Q: A lone cysteine sits among the hydrophobic strand residues of this site on the plasmid replication, integration and excision activator from Bifidobacterium.

The target is: MEKQTLSFNRQQQPETLPLDPTRMKMIAFAVSPKYEFGGDGAERKQAVTKDGLPKWQIRAVLLPDDGGEGKVMTVNYVSADRPQASGRITFDSMRVRVWCMPERNSVGISIFGTGLRPLGSSQAADDDGAVEL

The starting minibinder, 71 residues long, is: MDELEKKIKKLIRMFQQLQNLLFVLVFVPIDKNDKKLTRKYRRIKRFVPRLMIRMEKLMREIEKIIKKEKK

What kind of evidence describes the pair?

A: Every structure and binding effect here is computed, and none is measured.

Q: What happens with the binder replacements Gln17 to Ala, Phe23 to Tyr, Phe27 to Ile and Phe47 to Leu?

A: Computed binding goes down sharply against the parent, meaning the best design so far. The parent's Phe23 rests on a hydrophobic patch including target Leu19, Leu62 and Ile109, where a hydroxyl may be costly to bury. No reliable pose emerges, so the cause is uncertain.

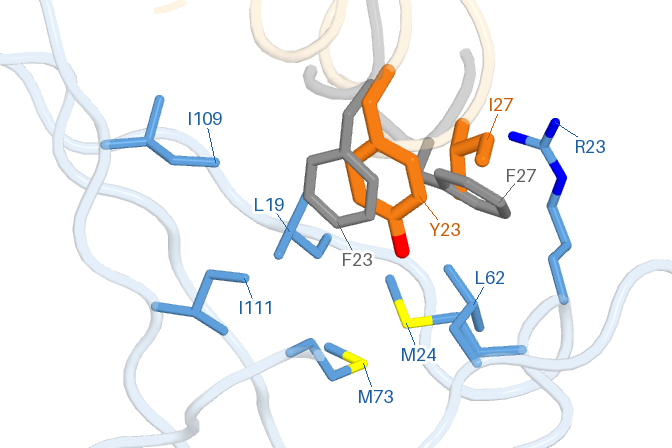
Phe27 to Ile and Phe23 to Tyr on the parent's pose near target Met24 and Leu62, with old side chains gray, new ones orange and target residues blue. Here and below, any dashes link polar atoms that lie close in one sampled model; the text goes by what most predictions agree on, which may be fewer bonds.

Q: And Phe27 to Trp with Pro29 to Phe?

A: Predicted binding is greatly reduced. Phe27 lies against target Arg23, Met24 and Leu62, and the loop's Pro29 against target Pro18 and Leu19. Larger rings might crowd this corner, though their placement is unresolved.

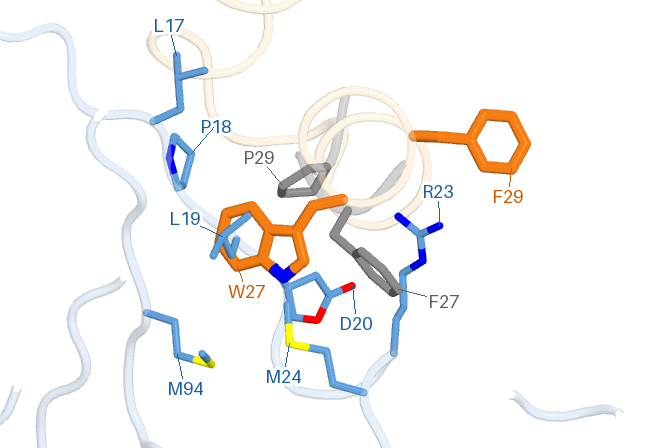
Pro29 to Phe and Phe27 to Trp on the parent's pose, near target Pro18 and Met24.

Q: What about Val24 to Glu, Phe27 to Leu, Pro29 to Glu and Phe47 to Val?

A: The set is predicted to be very damaging, with no dependable pose. Val24 normally meets target Val96, Val98 and Ile109, probably poor company for a carboxylate.

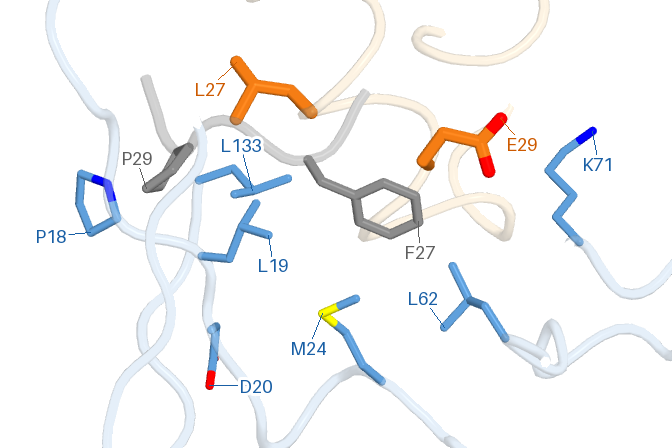
Phe27 to Leu and Pro29 to Glu, with target Pro18, Leu19 and Met24.

Q: How do Leu37 to Ala, Arg43 to Val, Phe47 to Tyr and Arg50 to Lys fare?

A: Computed binding goes far down. On the parent's second helix, Leu37 covers target Leu17 and Pro18, and Arg43 hydrogen-bonds to target Ser7. Shorter side chains could forfeit these contacts, but the new arrangement is uncertain.

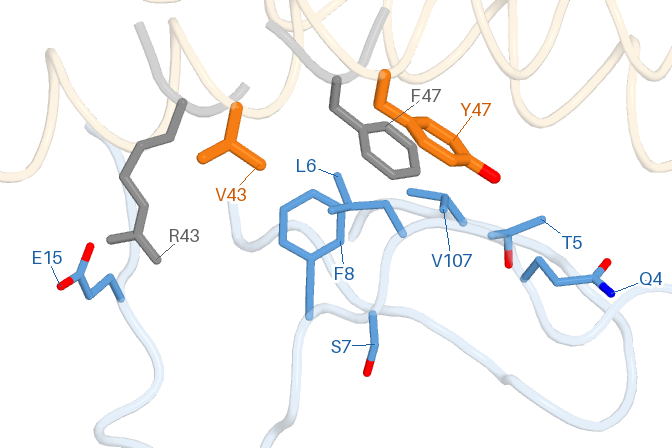
Arg43 to Val and Phe47 to Tyr, with target Leu6, Ser7 and Val107.

Q: What of Ile44 to Glu with Arg46 to Ile?

A: Predicted binding is much reduced, and the design has no clear placement. Ile44 touches target Leu6, while Arg46 has no lasting partner, so a charge at a nonpolar contact is the likelier cause.

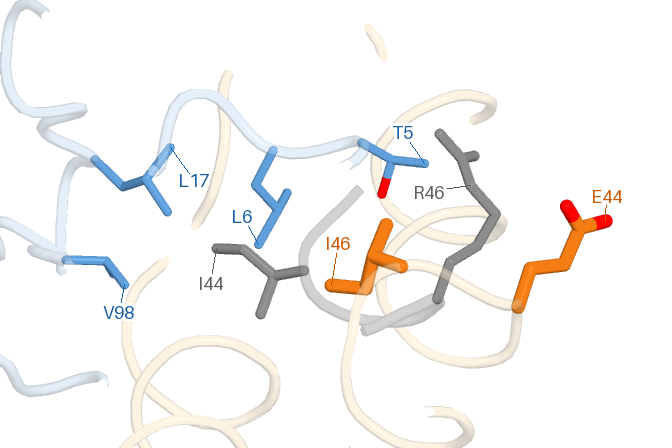
Ile44 to Glu and Arg46 to Ile on the parent's pose, near target Leu6 and Leu17.

Q: Suppose the design has Phe23 to Tyr, Leu37 to Phe, Arg46 to Asn and Phe47 to Thr?

A: Computed binding drops steeply. Threonine probably cannot replace Phe47's ring against target Gln4, Leu6 and Val107, and Tyr23 again brings a hydroxyl to a greasy patch. There is no trustworthy pose to check either idea.

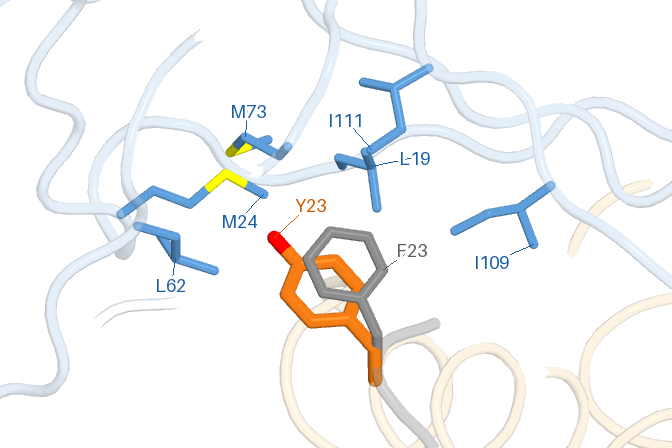
Phe23 to Tyr on the parent's pose, near target Leu62, Ile109 and Ile111.

Q: And Gln17 to Glu, Phe27 to Leu, Ile44 to Ala and Phe47 to Met?

A: Together they are predicted to be highly damaging. Gln17, beside target Val107, gains a charge, while Ile44, beside target Leu6, loses bulk. Either might matter, but the new contacts are unresolved.

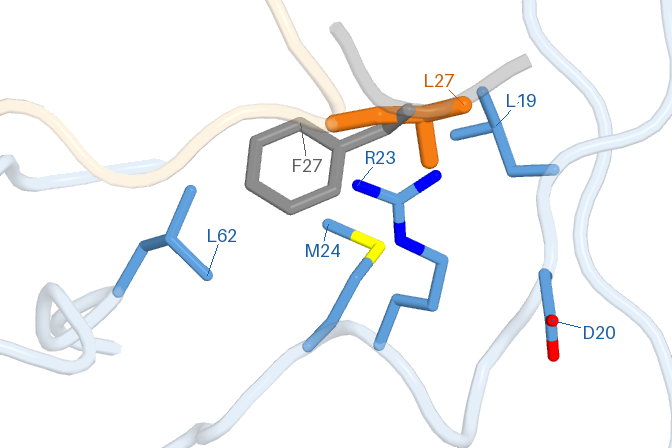
Phe27 to Leu, with target Arg23, Met24 and Leu62.

Q: What follows from Val28 to Arg, Pro29 to Leu and Arg50 to Ser?

A: Predicted binding is reduced, so the starting design remains the parent. Its Val28 and Pro29 cover target Leu17 through Leu19. Added charge and flexibility may unsettle this binder loop, although no firm pose shows it.

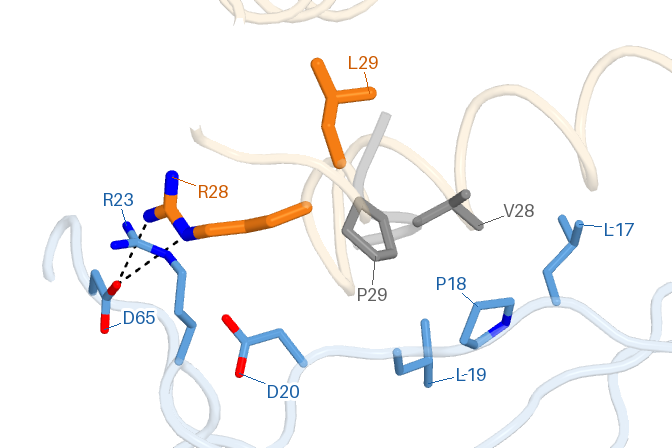
Pro29 to Leu and Val28 to Arg, with target Leu17, Pro18 and Leu19.

Q: How about Lys10 to Glu with Leu51 to His?

A: Computed binding goes up, and both replacements carry forward. Unlike the leucine, His51 grazes target Val107, and binder Phe47 now reaches the target's cysteine, Cys100. Position 10 has no steady contact either way. The second helix may sit better, but neither replacement earns separate credit.

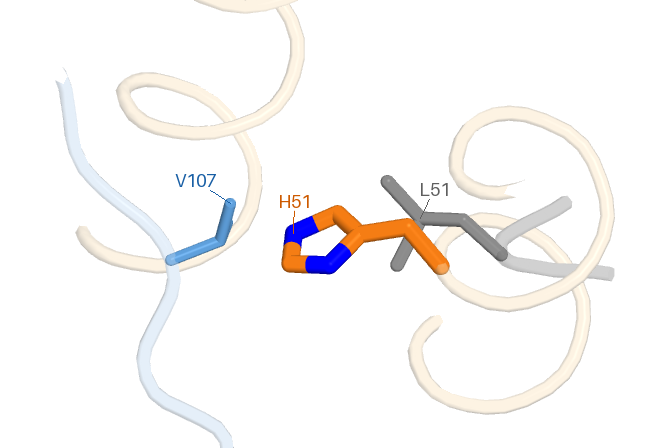
Leu51 to His, with target Val107.

Q: What do Val24 to Ile, Phe27 to Leu and Phe47 to Met do?

A: Predicted binding is improved, making this the parent. Ile24 keeps target Val96 and Ile109, leaves Val98, and adds Leu19, Met73 and Ile111, while binder Phe23 shifts toward target Pro64 and Lys71. Leu27 retains only target Met24, and Met47 keeps target Cys100 while exchanging Leu6 for Val98.

Isoleucine's extra carbon may fill the patch better. Leu27 and Met47 also appear in earlier damaging sets, so a set's result need not apply to each member.

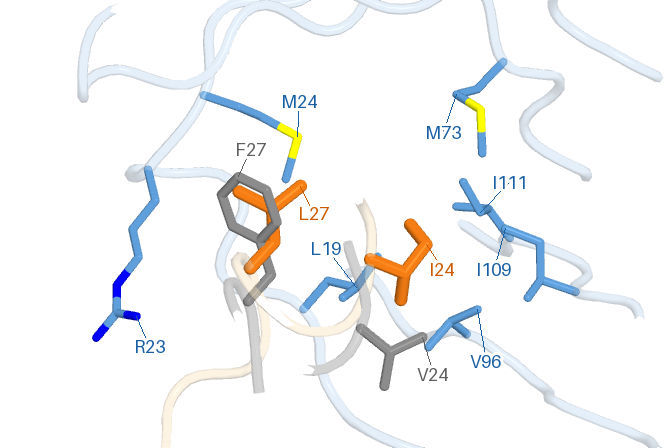
Phe27 to Leu and Val24 to Ile, with target Leu19, Met24 and Ile111.

Q: And Lys35 to Gly, Lys40 to Ser and Ile53 to Lys?

A: Computed binding goes down heavily, which the contacts do not explain. Position 40 skims target Glu15 and Leu17 before and after, and the others have no steady partners. Glycine may destabilize the second helix.

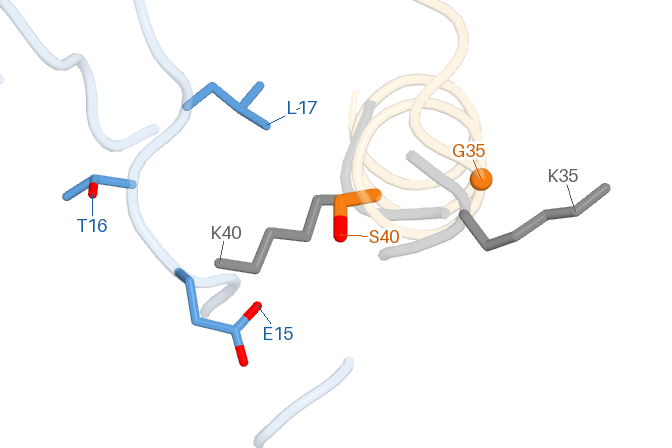
Lys40 to Ser and Lys35 to Gly, with target Glu15, Thr16 and Leu17.

Q: What about Leu21 to Trp, Tyr41 to Asp, Ile44 to Ala and Arg54 to His?

A: This is predicted to be severely damaging, leaving no credible pose. The parent's Leu21 and Ile44 both meet target Val98, where tryptophan could crowd and alanine leave a gap. Arg54's contacts with target Pro102 and Asn105 are also at risk.

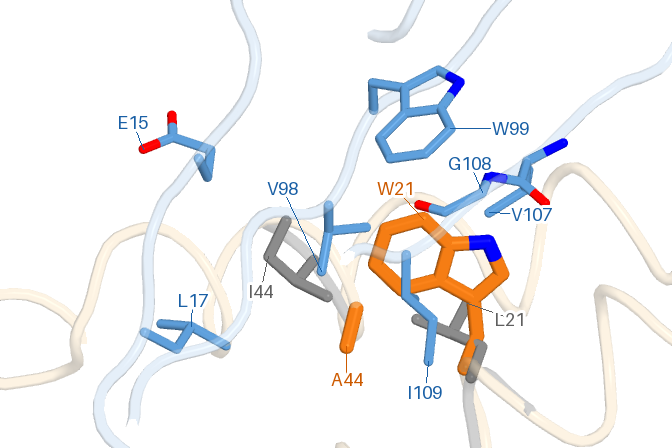
Ile44 to Ala and Leu21 to Trp on the parent's pose, near target Leu17 and Val98.

Q: How does a design with Gln19 to Ser, Lys40 to Ser, Tyr41 to Leu and Pro49 to Val compare?

A: The set is predicted to be advantageous, and the design becomes the parent. Ser40 hydrogen-bonds to target Glu15 and Leu41 settles against target Leu17, where their predecessors only brush the surface. Some contacts go, including binder Leu37's with target Pro18. Position 49 has no steady partner, but removing proline may regularize the helix. Ser40 lacks that hydrogen bond in its earlier design, so its role seems to depend on context.

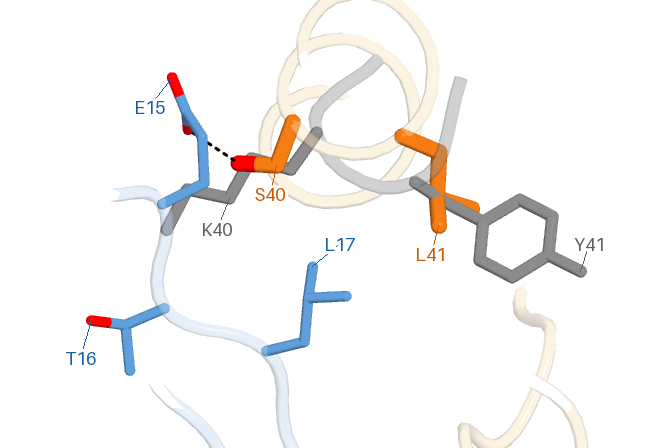
Lys40 to Ser and Tyr41 to Leu, with target Glu15 and Leu17.

Q: What happens with Ile44 to Met and Met47 to Ser?

A: Predicted binding is strongly reduced. Met44 keeps target Val98 but loses Glu15 and Leu17, and Ser47 scarcely reaches target Cys100. Thinner packing along the second helix is the likely reason.

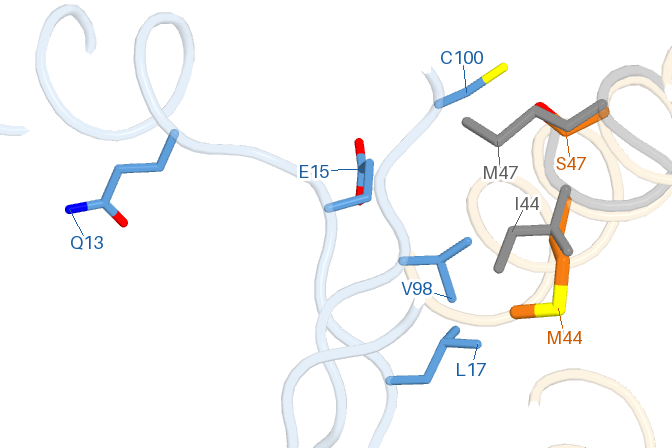
Ile44 to Met and Met47 to Ser, with target Leu17, Val98 and Cys100.

Q: And Arg42 to Lys with Ile53 to Lys?

A: Predicted binding is essentially unchanged, so the parent stays. Neither position holds the target, though binder Arg54 gains a hydrogen bond to the backbone of target Pro102. Lys53 is tolerated here, making it a weaker suspect in the earlier Gly35 design.

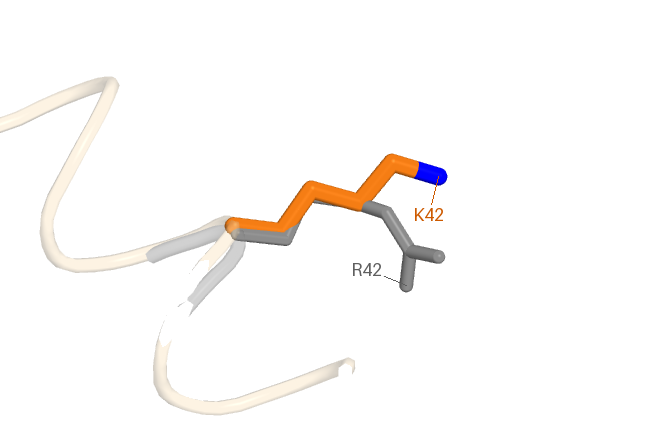
Arg42 to Lys, with no target residue near enough to draw.

Q: What of Arg13 to Glu, Val26 to Ala and Pro29 to Tyr?

A: Computed binding goes down a long way. Glu13 loses arginine's hydrogen bonds to target Ser106 and the Arg104 backbone, plausibly because a carboxylate cannot donate them. Ala26 loses the backbone hydrogen bond to target Arg23. Tyr29 gains a backbone hydrogen bond with target Pro18 but leaves Leu19 and Asp20.

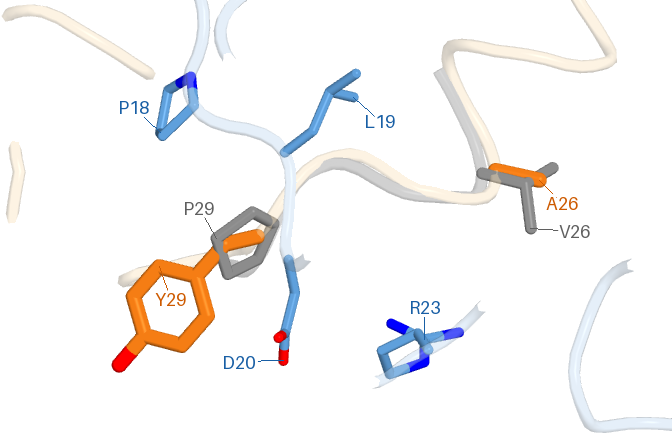
Pro29 to Tyr and Val26 to Ala, with target Pro18, Asp20 and Arg23.

Q: Which design is best overall?

A: It combines Lys10 to Glu, Gln19 to Ser, Val24 to Ile, Phe27 to Leu, Lys40 to Ser, Tyr41 to Leu, Phe47 to Met, Pro49 to Val and Leu51 to His. Predicted binding is greatly improved over the start, and the interface is confidently modelled.

Its sequence is: MDELEKKIKELIRMFQQLSNLLFILVLVPIDKNDKKLTRSLRRIKRMVVRHMIRMEKLMREIEKIIKKEKK

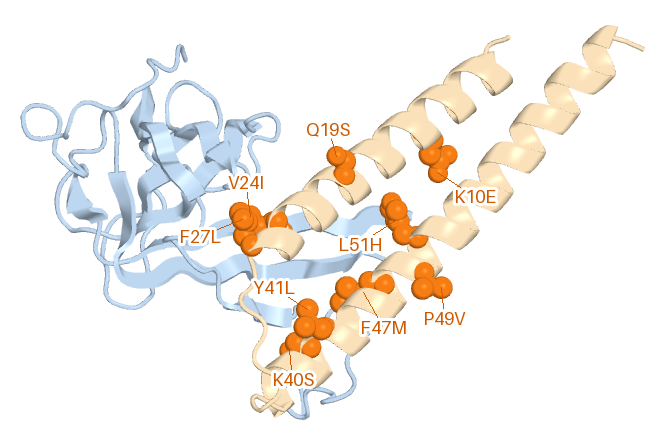
The final complex, with the target pale blue, the binder pale orange and side chains differing from the start as orange spheres.

Q: What does this target want from a binder?

A: The predictions favor a hydrophobic center, with binder Leu21, Phe23, Ile24 and Leu27 covering the patch around target Met24, Leu62, Val96 and Ile109. They also favor nonpolar Val28, Leu41 and Ile44 around target Leu17, Pro29 against target Pro18, and Met47 reaching target Cys100.

At the rim they favor polar partners: binder Arg13 and Gln17 for target Ser106, Asn20 for target Lys71, Arg54 for target Asn105, and Ser40 and a salt-bridging Arg43 for target Glu15.

They disfavor designs with acidic residues at binder positions 13, 24 or 44, small side chains at 44 or 47, tryptophan at 21 or 27, glycine at 35, or a replaced Pro29. Because the replacements come in groups, each single-position preference remains an inference.